Biochemist: A phenylalanine on one of the target's helices stands out at this site, ringed by binder side chains. The target is an endonuclease from Methanothermobacter, possibly just one domain of it.

Target sequence: MIKRPLNYSKNEEKYSIMLKTVVEHLRDQGYDLKVNNGKKKLRPRMLKGFLPDVHALNGSDEIVVEISTDNSDIRKWRRFAYTDGIRFWIVAPYPIADSVKTCVETFSIPAEVYACNGTMELKRVL

Starting minibinder: QPDAERLAALLRAFRYSKDPRIFREAARVYLRLLDAAPPGSPESFTLDARGLEMYAMFLRDHGRWQ

Structure prediction before any mutation:
């Protein structure tokens, strides 16, 4: 009998693929990254009471990334977006990216919104 | 009517009507409450729950807006 971890939920697999895509994209662009992937020494520090999914730094260019899921928090997004000196990214799966864009506009959140698919590509939609 | 009570009423009305104008007004009221709430206050914790609720409602109902 093969012993292996419990099967992931579909949302956990989707989250992991999107996280990997963001990390590889930003690393390829020369950012130093802290990633919220369960490893304490590698995760970002809290920002205004919340842990970002990715915190990226390249000189004076600082990006905080939130991966959009079913239970994303508008308060969290707003706190990240209004942090001085950072750029705030929301990364969403293609099927909901238009909805996330409209949500960000409805709540007046100054963010860049990117669509992500299973092919390791990011497309800016806002 | 206090903004917290108004927000609750707007969200109840939205659940019934699905009118996006009601949701947009609810978003405006939510943002006022969020901007006014001291960090770590009971108001702030209530707004955490509200933010999650409104996001879920938006994703569920967005198609009706198009």
């Amino acid at each position: 009998m093969i012993k292996r971890p419990l099967n992931y939920s579909k949302n956990e697999e989707k989250y992991s693929i999107m996280l990997k895509t963001v990390v590889e994209h930003l690393r390829d662009q020369g950012y130093d990254l802290k990633v919220n992937n369960g490893k304490k020494k590698l995760r970002p520090r809290m920002l205004k009471g919340f842990l970002p999914d990715v915190h990226a730094l390249n000189g004076s260019d600082e990006i905080v990334v939130e991966i959009s899921t079913d239970n994303s928090d508008i308060r969290k997004w707003r706190r990240f977006a209004y942090t001085d000196g950072i750029r705030f990214w929301i990364v969403a799966p293609y099927p909901i990216a238009d909805s996330v864009k409209t949500c960000v506009e409805t709540f007046s959140i100054p963010a860049e919104v990117y669509a992500c698919n299973g092919t390791m590509e990011l497309k800016r939609v806002l | 009517q206090p903004d917290a009570e108004r927000l609750a009423a707007l969200l109840r009305a939205f659940r019934y009507s699905k009118d996006p104008r009601i949701f947009r007004e609810a978003a405006r009221v939510y943002l006022r409450l969020l901007d006014a709430a001291p960090p770590g206050s009971p108001e702030s914790f209530t707004l955490d729950a509200r933010g999650l609720e409104m996001y879920a409602m938006f994703l569920r109902d967005h198609g009706r807006w198009q």

How do they fit together?

Structural biologist: None of these binders has been made or assayed, so structures and binding effects alike are predictions. That phenylalanine is the target's F107. The binder's second and third helices cover it and its surroundings, including the target's R75 and R78 and its loop from S68 to D73. Each variant is compared with the working design, the best so far.

Biochemist: What do A27T and Y55F do together?

Structural biologist: Computed binding goes down sharply. In the starting design, binder A27 on helix 2 rests against target F107, while Y55 on helix 3 hydrogen-bonds to the target's S68 and T69 backbone. Phenylalanine lacks the hydroxyl for those bonds, and threonine may crowd F107. The variant has no reliable placement, and I can't separate the two effects.

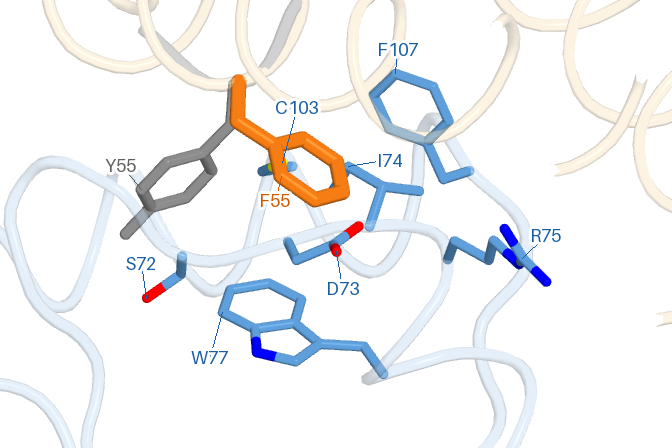
Y55F laid onto the earlier pose near target I74, W77 and C103, with the old side chain gray, the new one orange and target residues blue. Each close-up shows one of several predicted models, with close polar atoms joined by dashes; some don't hold up in repeat predictions, and the text doesn't count them.

Biochemist: And F45R, on helix 3?

Structural biologist: Computed binding goes up, and this becomes the working design. Neither side chain holds a steady contact with the target, and some packing disappears elsewhere, including binder Y30 against target I74. The contacts don't explain the gain.

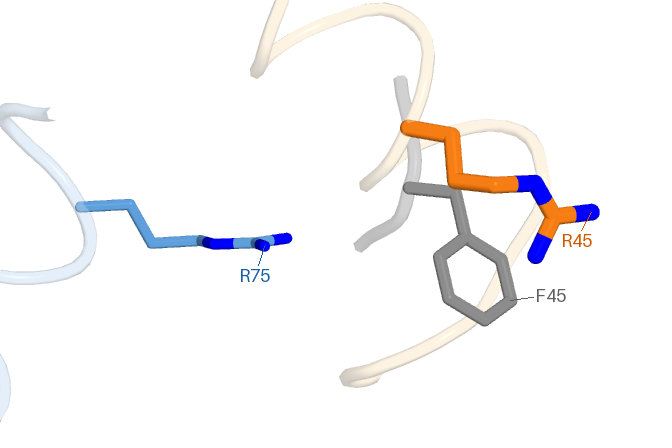
F45R, shown with target R75.

Biochemist: What about H62Q?

Structural biologist: It sends computed binding far down. Binder H62, late in helix 3, packs against target S99 and T102 and hydrogen-bonds to both. Glutamine is polar too, so the ring's shape may matter, though this variant's position is too uncertain to inspect.

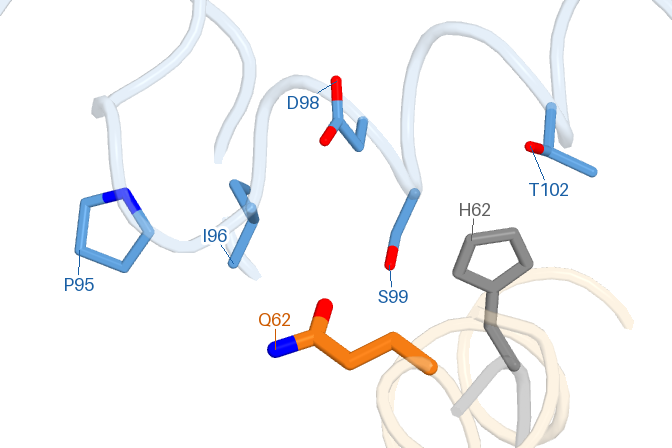
H62Q beside target S99 and T102.

Biochemist: How does S44Y fare?

Structural biologist: Computed binding drops steeply. The binder's small S44, on helix 3, hydrogen-bonds to target R75. A tyrosine may be too bulky there, but no dependable complex emerges to confirm that.

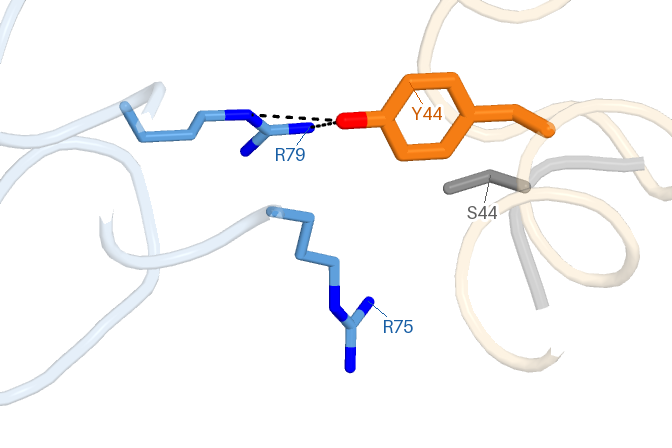
S44Y with target R75 and R79.

Biochemist: Suppose L31Q comes with D35G.

Structural biologist: Then computed binding goes down a long way, with no trustworthy pose. On helix 2, binder L31 lies against target R78 and F107, and binder D35 forms a salt bridge with R78. Glutamine makes a greasy contact polar, while glycine removes the charge and tends to loosen helices. Either could be responsible.

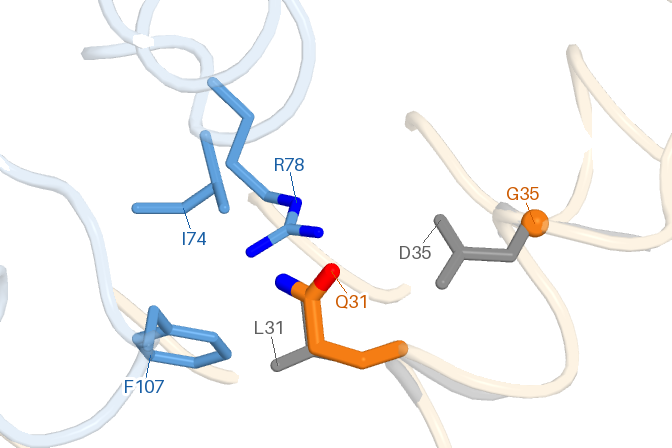
L31Q and D35G laid onto the earlier pose, with target I74, R78 and F107.

Biochemist: And D35V by itself?

Structural biologist: Again a large fall in computed binding, and the binder can't be placed with confidence. Valine cannot pair with target R78 as aspartate does, so I infer that the salt bridge matters.

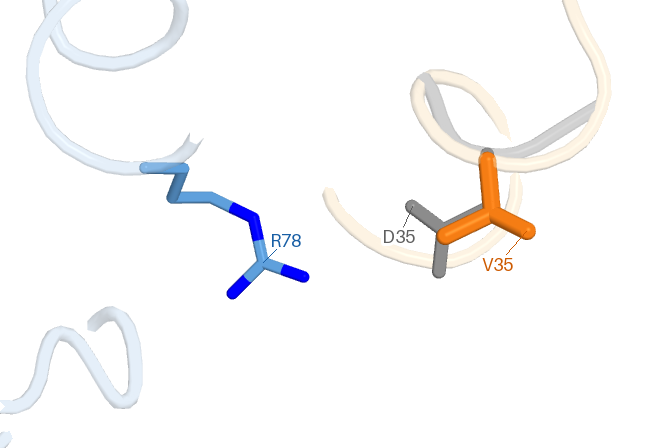
D35V laid onto the earlier pose, next to target R78.

Biochemist: What happens with L52K?

Structural biologist: Computed binding goes up, so K52 joins R45 in the working design. The leucine on helix 3 only grazes target N71 and S72, whereas the lysine packs against target D73. A positive side chain plausibly suits this acidic loop. Binder Y55 also regains contact with target I74.

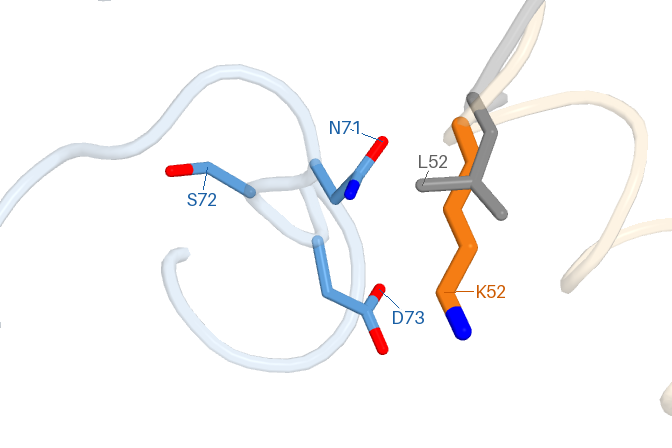
L52K alongside target N71, S72 and D73.

Biochemist: How about Y55R?

Structural biologist: Down goes computed binding, by a wide margin. Arginine keeps the hydrogen bonds to target S68 and the T69 backbone, and still touches S72, I74 and W77, but loses the tyrosine's packing against target D70 and C103. Hydrogen bonds alone seem insufficient, and the aromatic ring probably fills this space better.

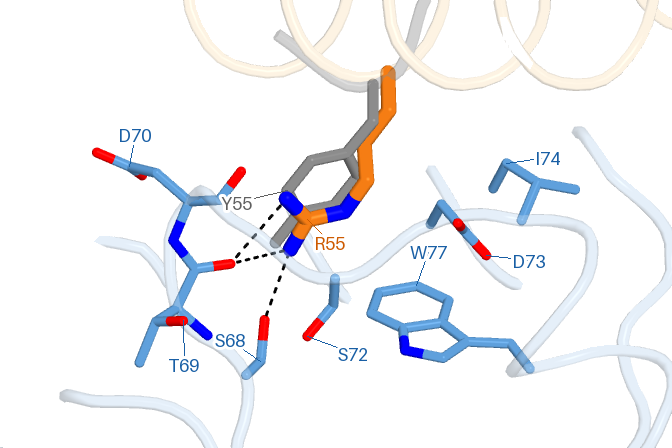
Y55R among target S68, T69, D70, I74 and W77.

Biochemist: What does F58A do?

Structural biologist: It raises computed binding and is carried forward. On helix 3, binder F58 touches target S99, T102 and C103. Alanine reaches only C103, while the binder's L59 now meets S99. Perhaps removing the ring lets the helix settle more comfortably.

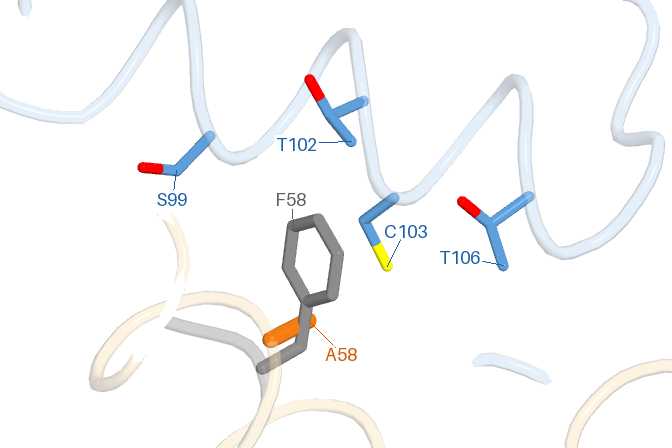
F58A facing target S99, T102, C103 and T106.

Biochemist: Take D48Y together with Y55V.

Structural biologist: Computed binding goes down heavily. On helix 3, binder Y48 lies against target D73 and R75 but gives up the aspartate's salt bridge to R75. Binder V55 retains only target I74 and C103, losing the hydrogen bonds to the loop. Binder H62 also parts from target T102. Both substitutions remove polar interactions, so neither takes the blame alone.

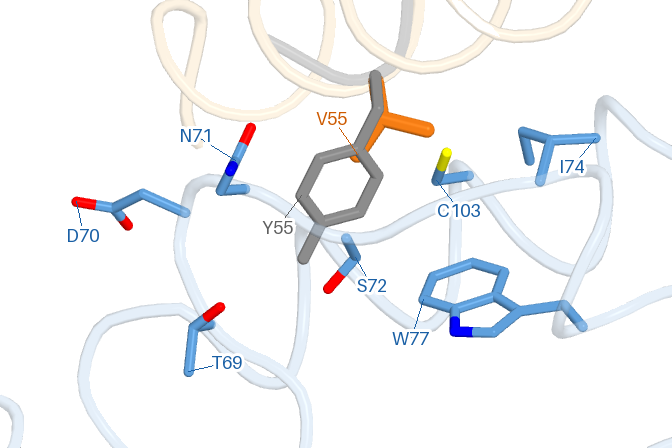
Y55V with target T69, D70, I74, W77 and C103.

Biochemist: And P39I together with D48E?

Structural biologist: Computed binding goes up greatly, and both enter the working design. In the binder's loop between helices 2 and 3, P39 has no lasting target contact, while I39 packs against target K48 and R79. Binder E48 keeps the salt bridge to target R75 and remains near the like-charged D73. Elsewhere, binder Y30 gains packing with target I74, and binder L34 gains packing with target R78 and a backbone hydrogen bond to R79. This pair alone can't tell us which substitution matters.

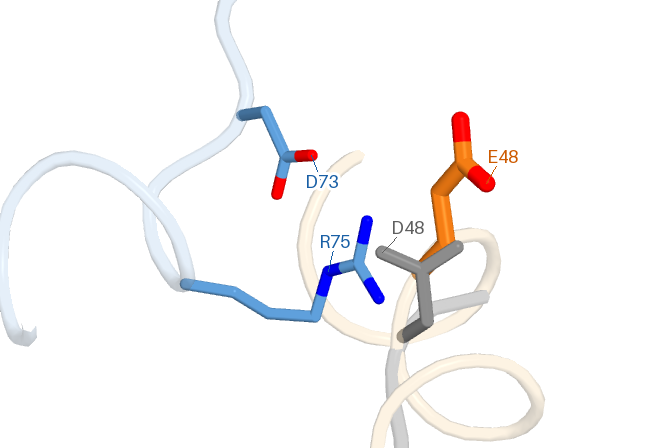
D48E near target D73 and R75.

Biochemist: What if I39P puts the proline back?

Structural biologist: Computed binding holds about level, and the working design keeps I39. Proline now touches target K48 and R79 too. Binder S44 gains a hydrogen bond to R79, while binder Y55 loses its bond to target S68. Since isoleucine is dispensable, D48E appears to account for the preceding gain, perhaps because its longer reach lets the binder sit better.

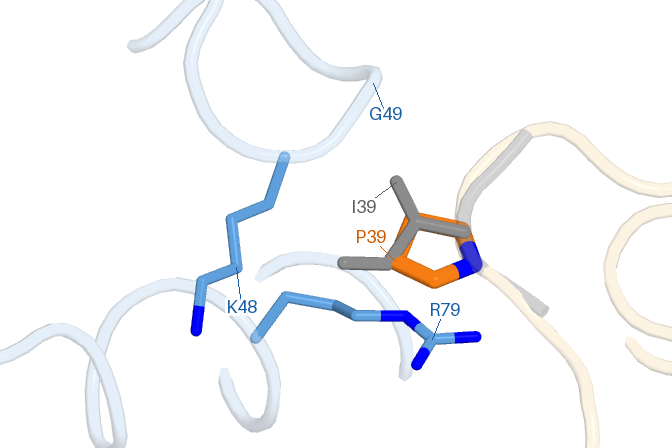
I39P with target K48, G49 and R79.

Biochemist: What comes of W65Q, in the binder's tail?

Structural biologist: Computed binding is essentially unchanged, and W65 stays. The tryptophan leans on target T102 and T106, whereas glutamine finds no stable partner. Binder K52 also loses contact with target S72, and binder H62 its hydrogen bond to target S99. These interactions seem to add little here.

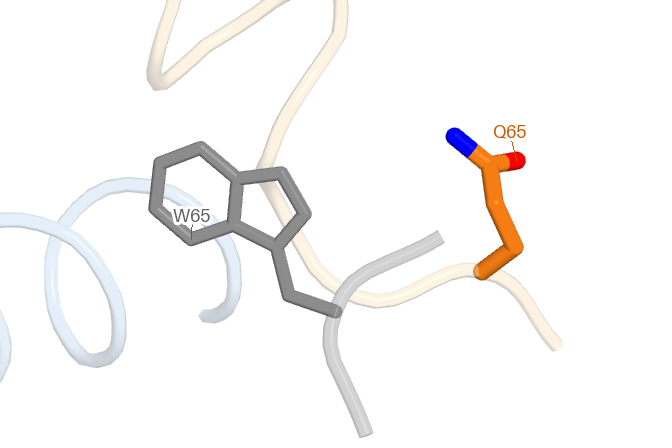
W65Q, with the old binder laid onto the new pose and no target residue close enough to draw.

Biochemist: How does H62Q behave in the present working design?

Structural biologist: It takes computed binding far down here as well. This time the contacts are readable: glutamine keeps the hydrogen bond and packing with target S99 but loses target T102. That suggests histidine's value lies in its ring spanning both residues.

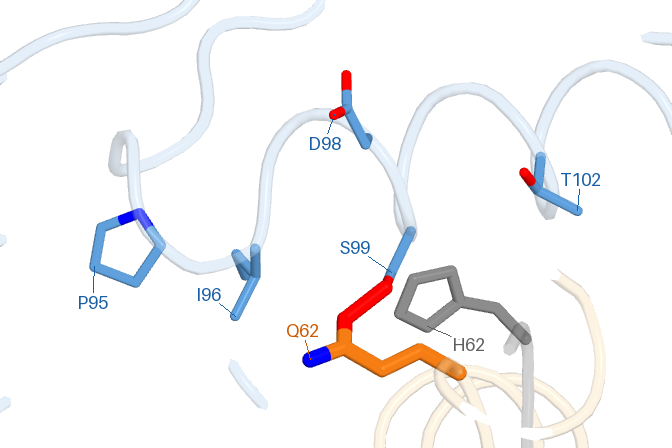
H62Q near target I96, S99 and T102.

Biochemist: And A27I?

Structural biologist: Computed binding falls a great deal. Isoleucine reaches target T106 as well as F107, but the binder shifts. Its F23 loses both of those residues, and its Y30 loses target I74. New hydrogen bonds, from the binder's A37 backbone to target R75 and from its Y55 to the target's S99 backbone, evidently don't compensate. I infer that the extra bulk pushes helix 2 out of place.

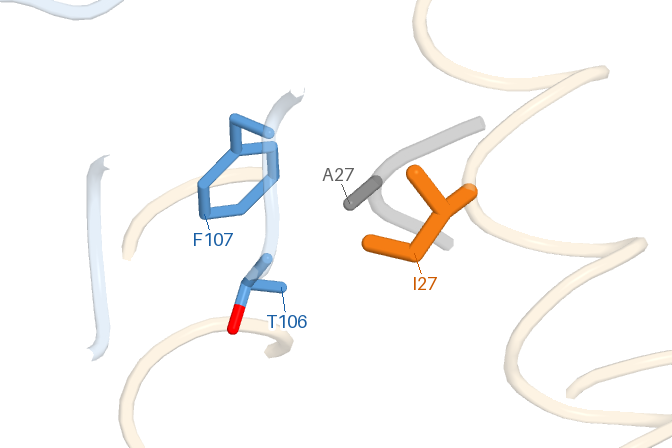
A27I against target T106 and F107.

Biochemist: What about A27Y with R45Q?

Structural biologist: Computed binding goes down sharply, leaving no convincing arrangement of the complex. Binder R45 only brushes target R75, whereas binder A27 sits directly against target F107. Crowding by tyrosine would fit the other substitutions at 27, although this pair doesn't isolate it.

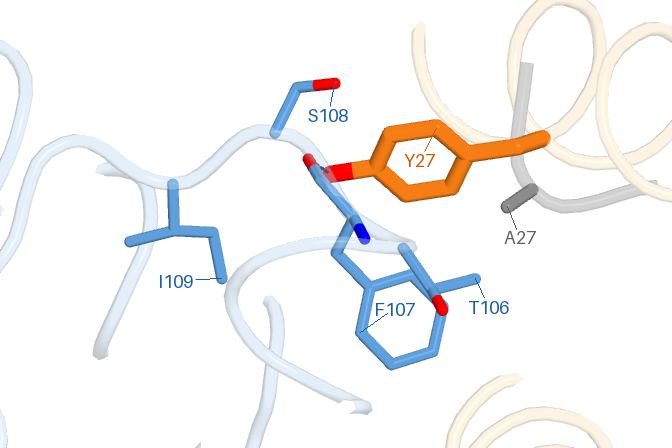
A27Y with target T106, F107 and S108.

Biochemist: And L34F with R45G?

Structural biologist: Computed binding stays about where it is, so neither is adopted. On helix 2, binder F34 packs along target R75, R78 and R79 just as leucine does, and keeps the backbone hydrogen bond to R79. Binder G45, like the arginine, hardly meets R75. Unless opposing effects cancel, both positions have some latitude, and the earlier F45R gain may owe more to losing phenylalanine than to adding arginine.

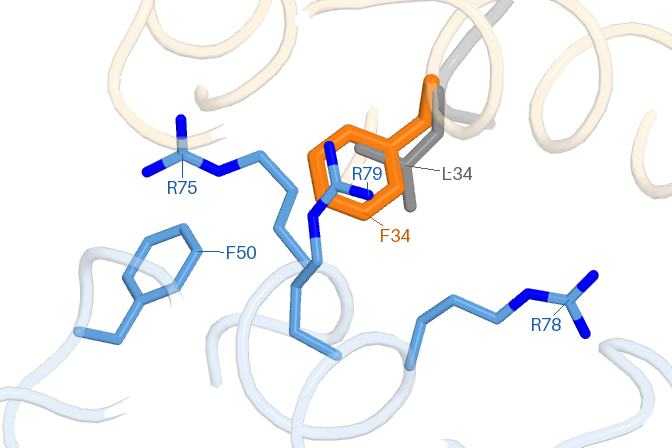
L34F among target F50, R75, R78 and R79.

Biochemist: Which design ranks highest overall?

Structural biologist: The one carrying P39I, F45R, D48E, L52K and F58A. Its computed binding is far above the starting design's, and its interface is predicted with confidence.

Final sequence: QPDAERLAALLRAFRYSKDPRIFREAARVYLRLLDAAPIGSPESRTLEARGKEMYAMALRDHGRWQ

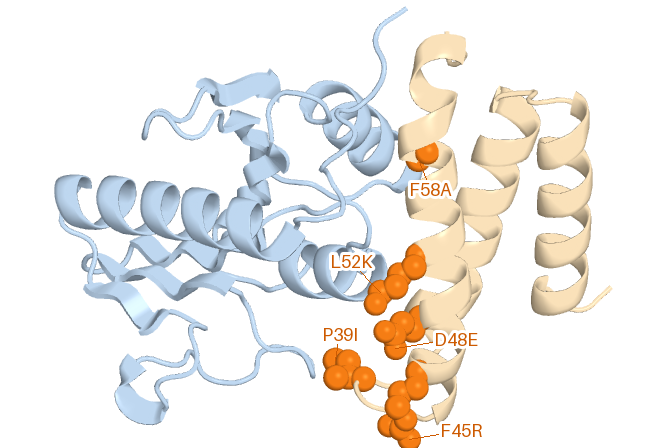
The whole final complex, with the target pale blue, the binder pale orange and the side chains that differ from the start as orange spheres.

Biochemist: So what does this target want from a binder?

Structural biologist: The predictions favor a close hydrophobic fit around target F107, supplied by binder F23, A27, Y30, L31 and M54, with position 27 kept small. On helix 3, they favor tyrosine at 55, combining ring packing with hydrogen bonds to the target's loop, and histidine at 62, spanning target S99 and T102. Between those, alanine at 58 does better than phenylalanine.

They also favor complementary charges: binder D35 for target R78, glutamate over aspartate at binder 48 for target R75, and binder K52 beside target D73. Binder positions 34, 39, 45 and 65 appear more tolerant. The changes to avoid, on these predictions, are adding bulk at 27 or 44, removing the acid at 35, and replacing Y55 or H62, even with side chains that keep their hydrogen bonds.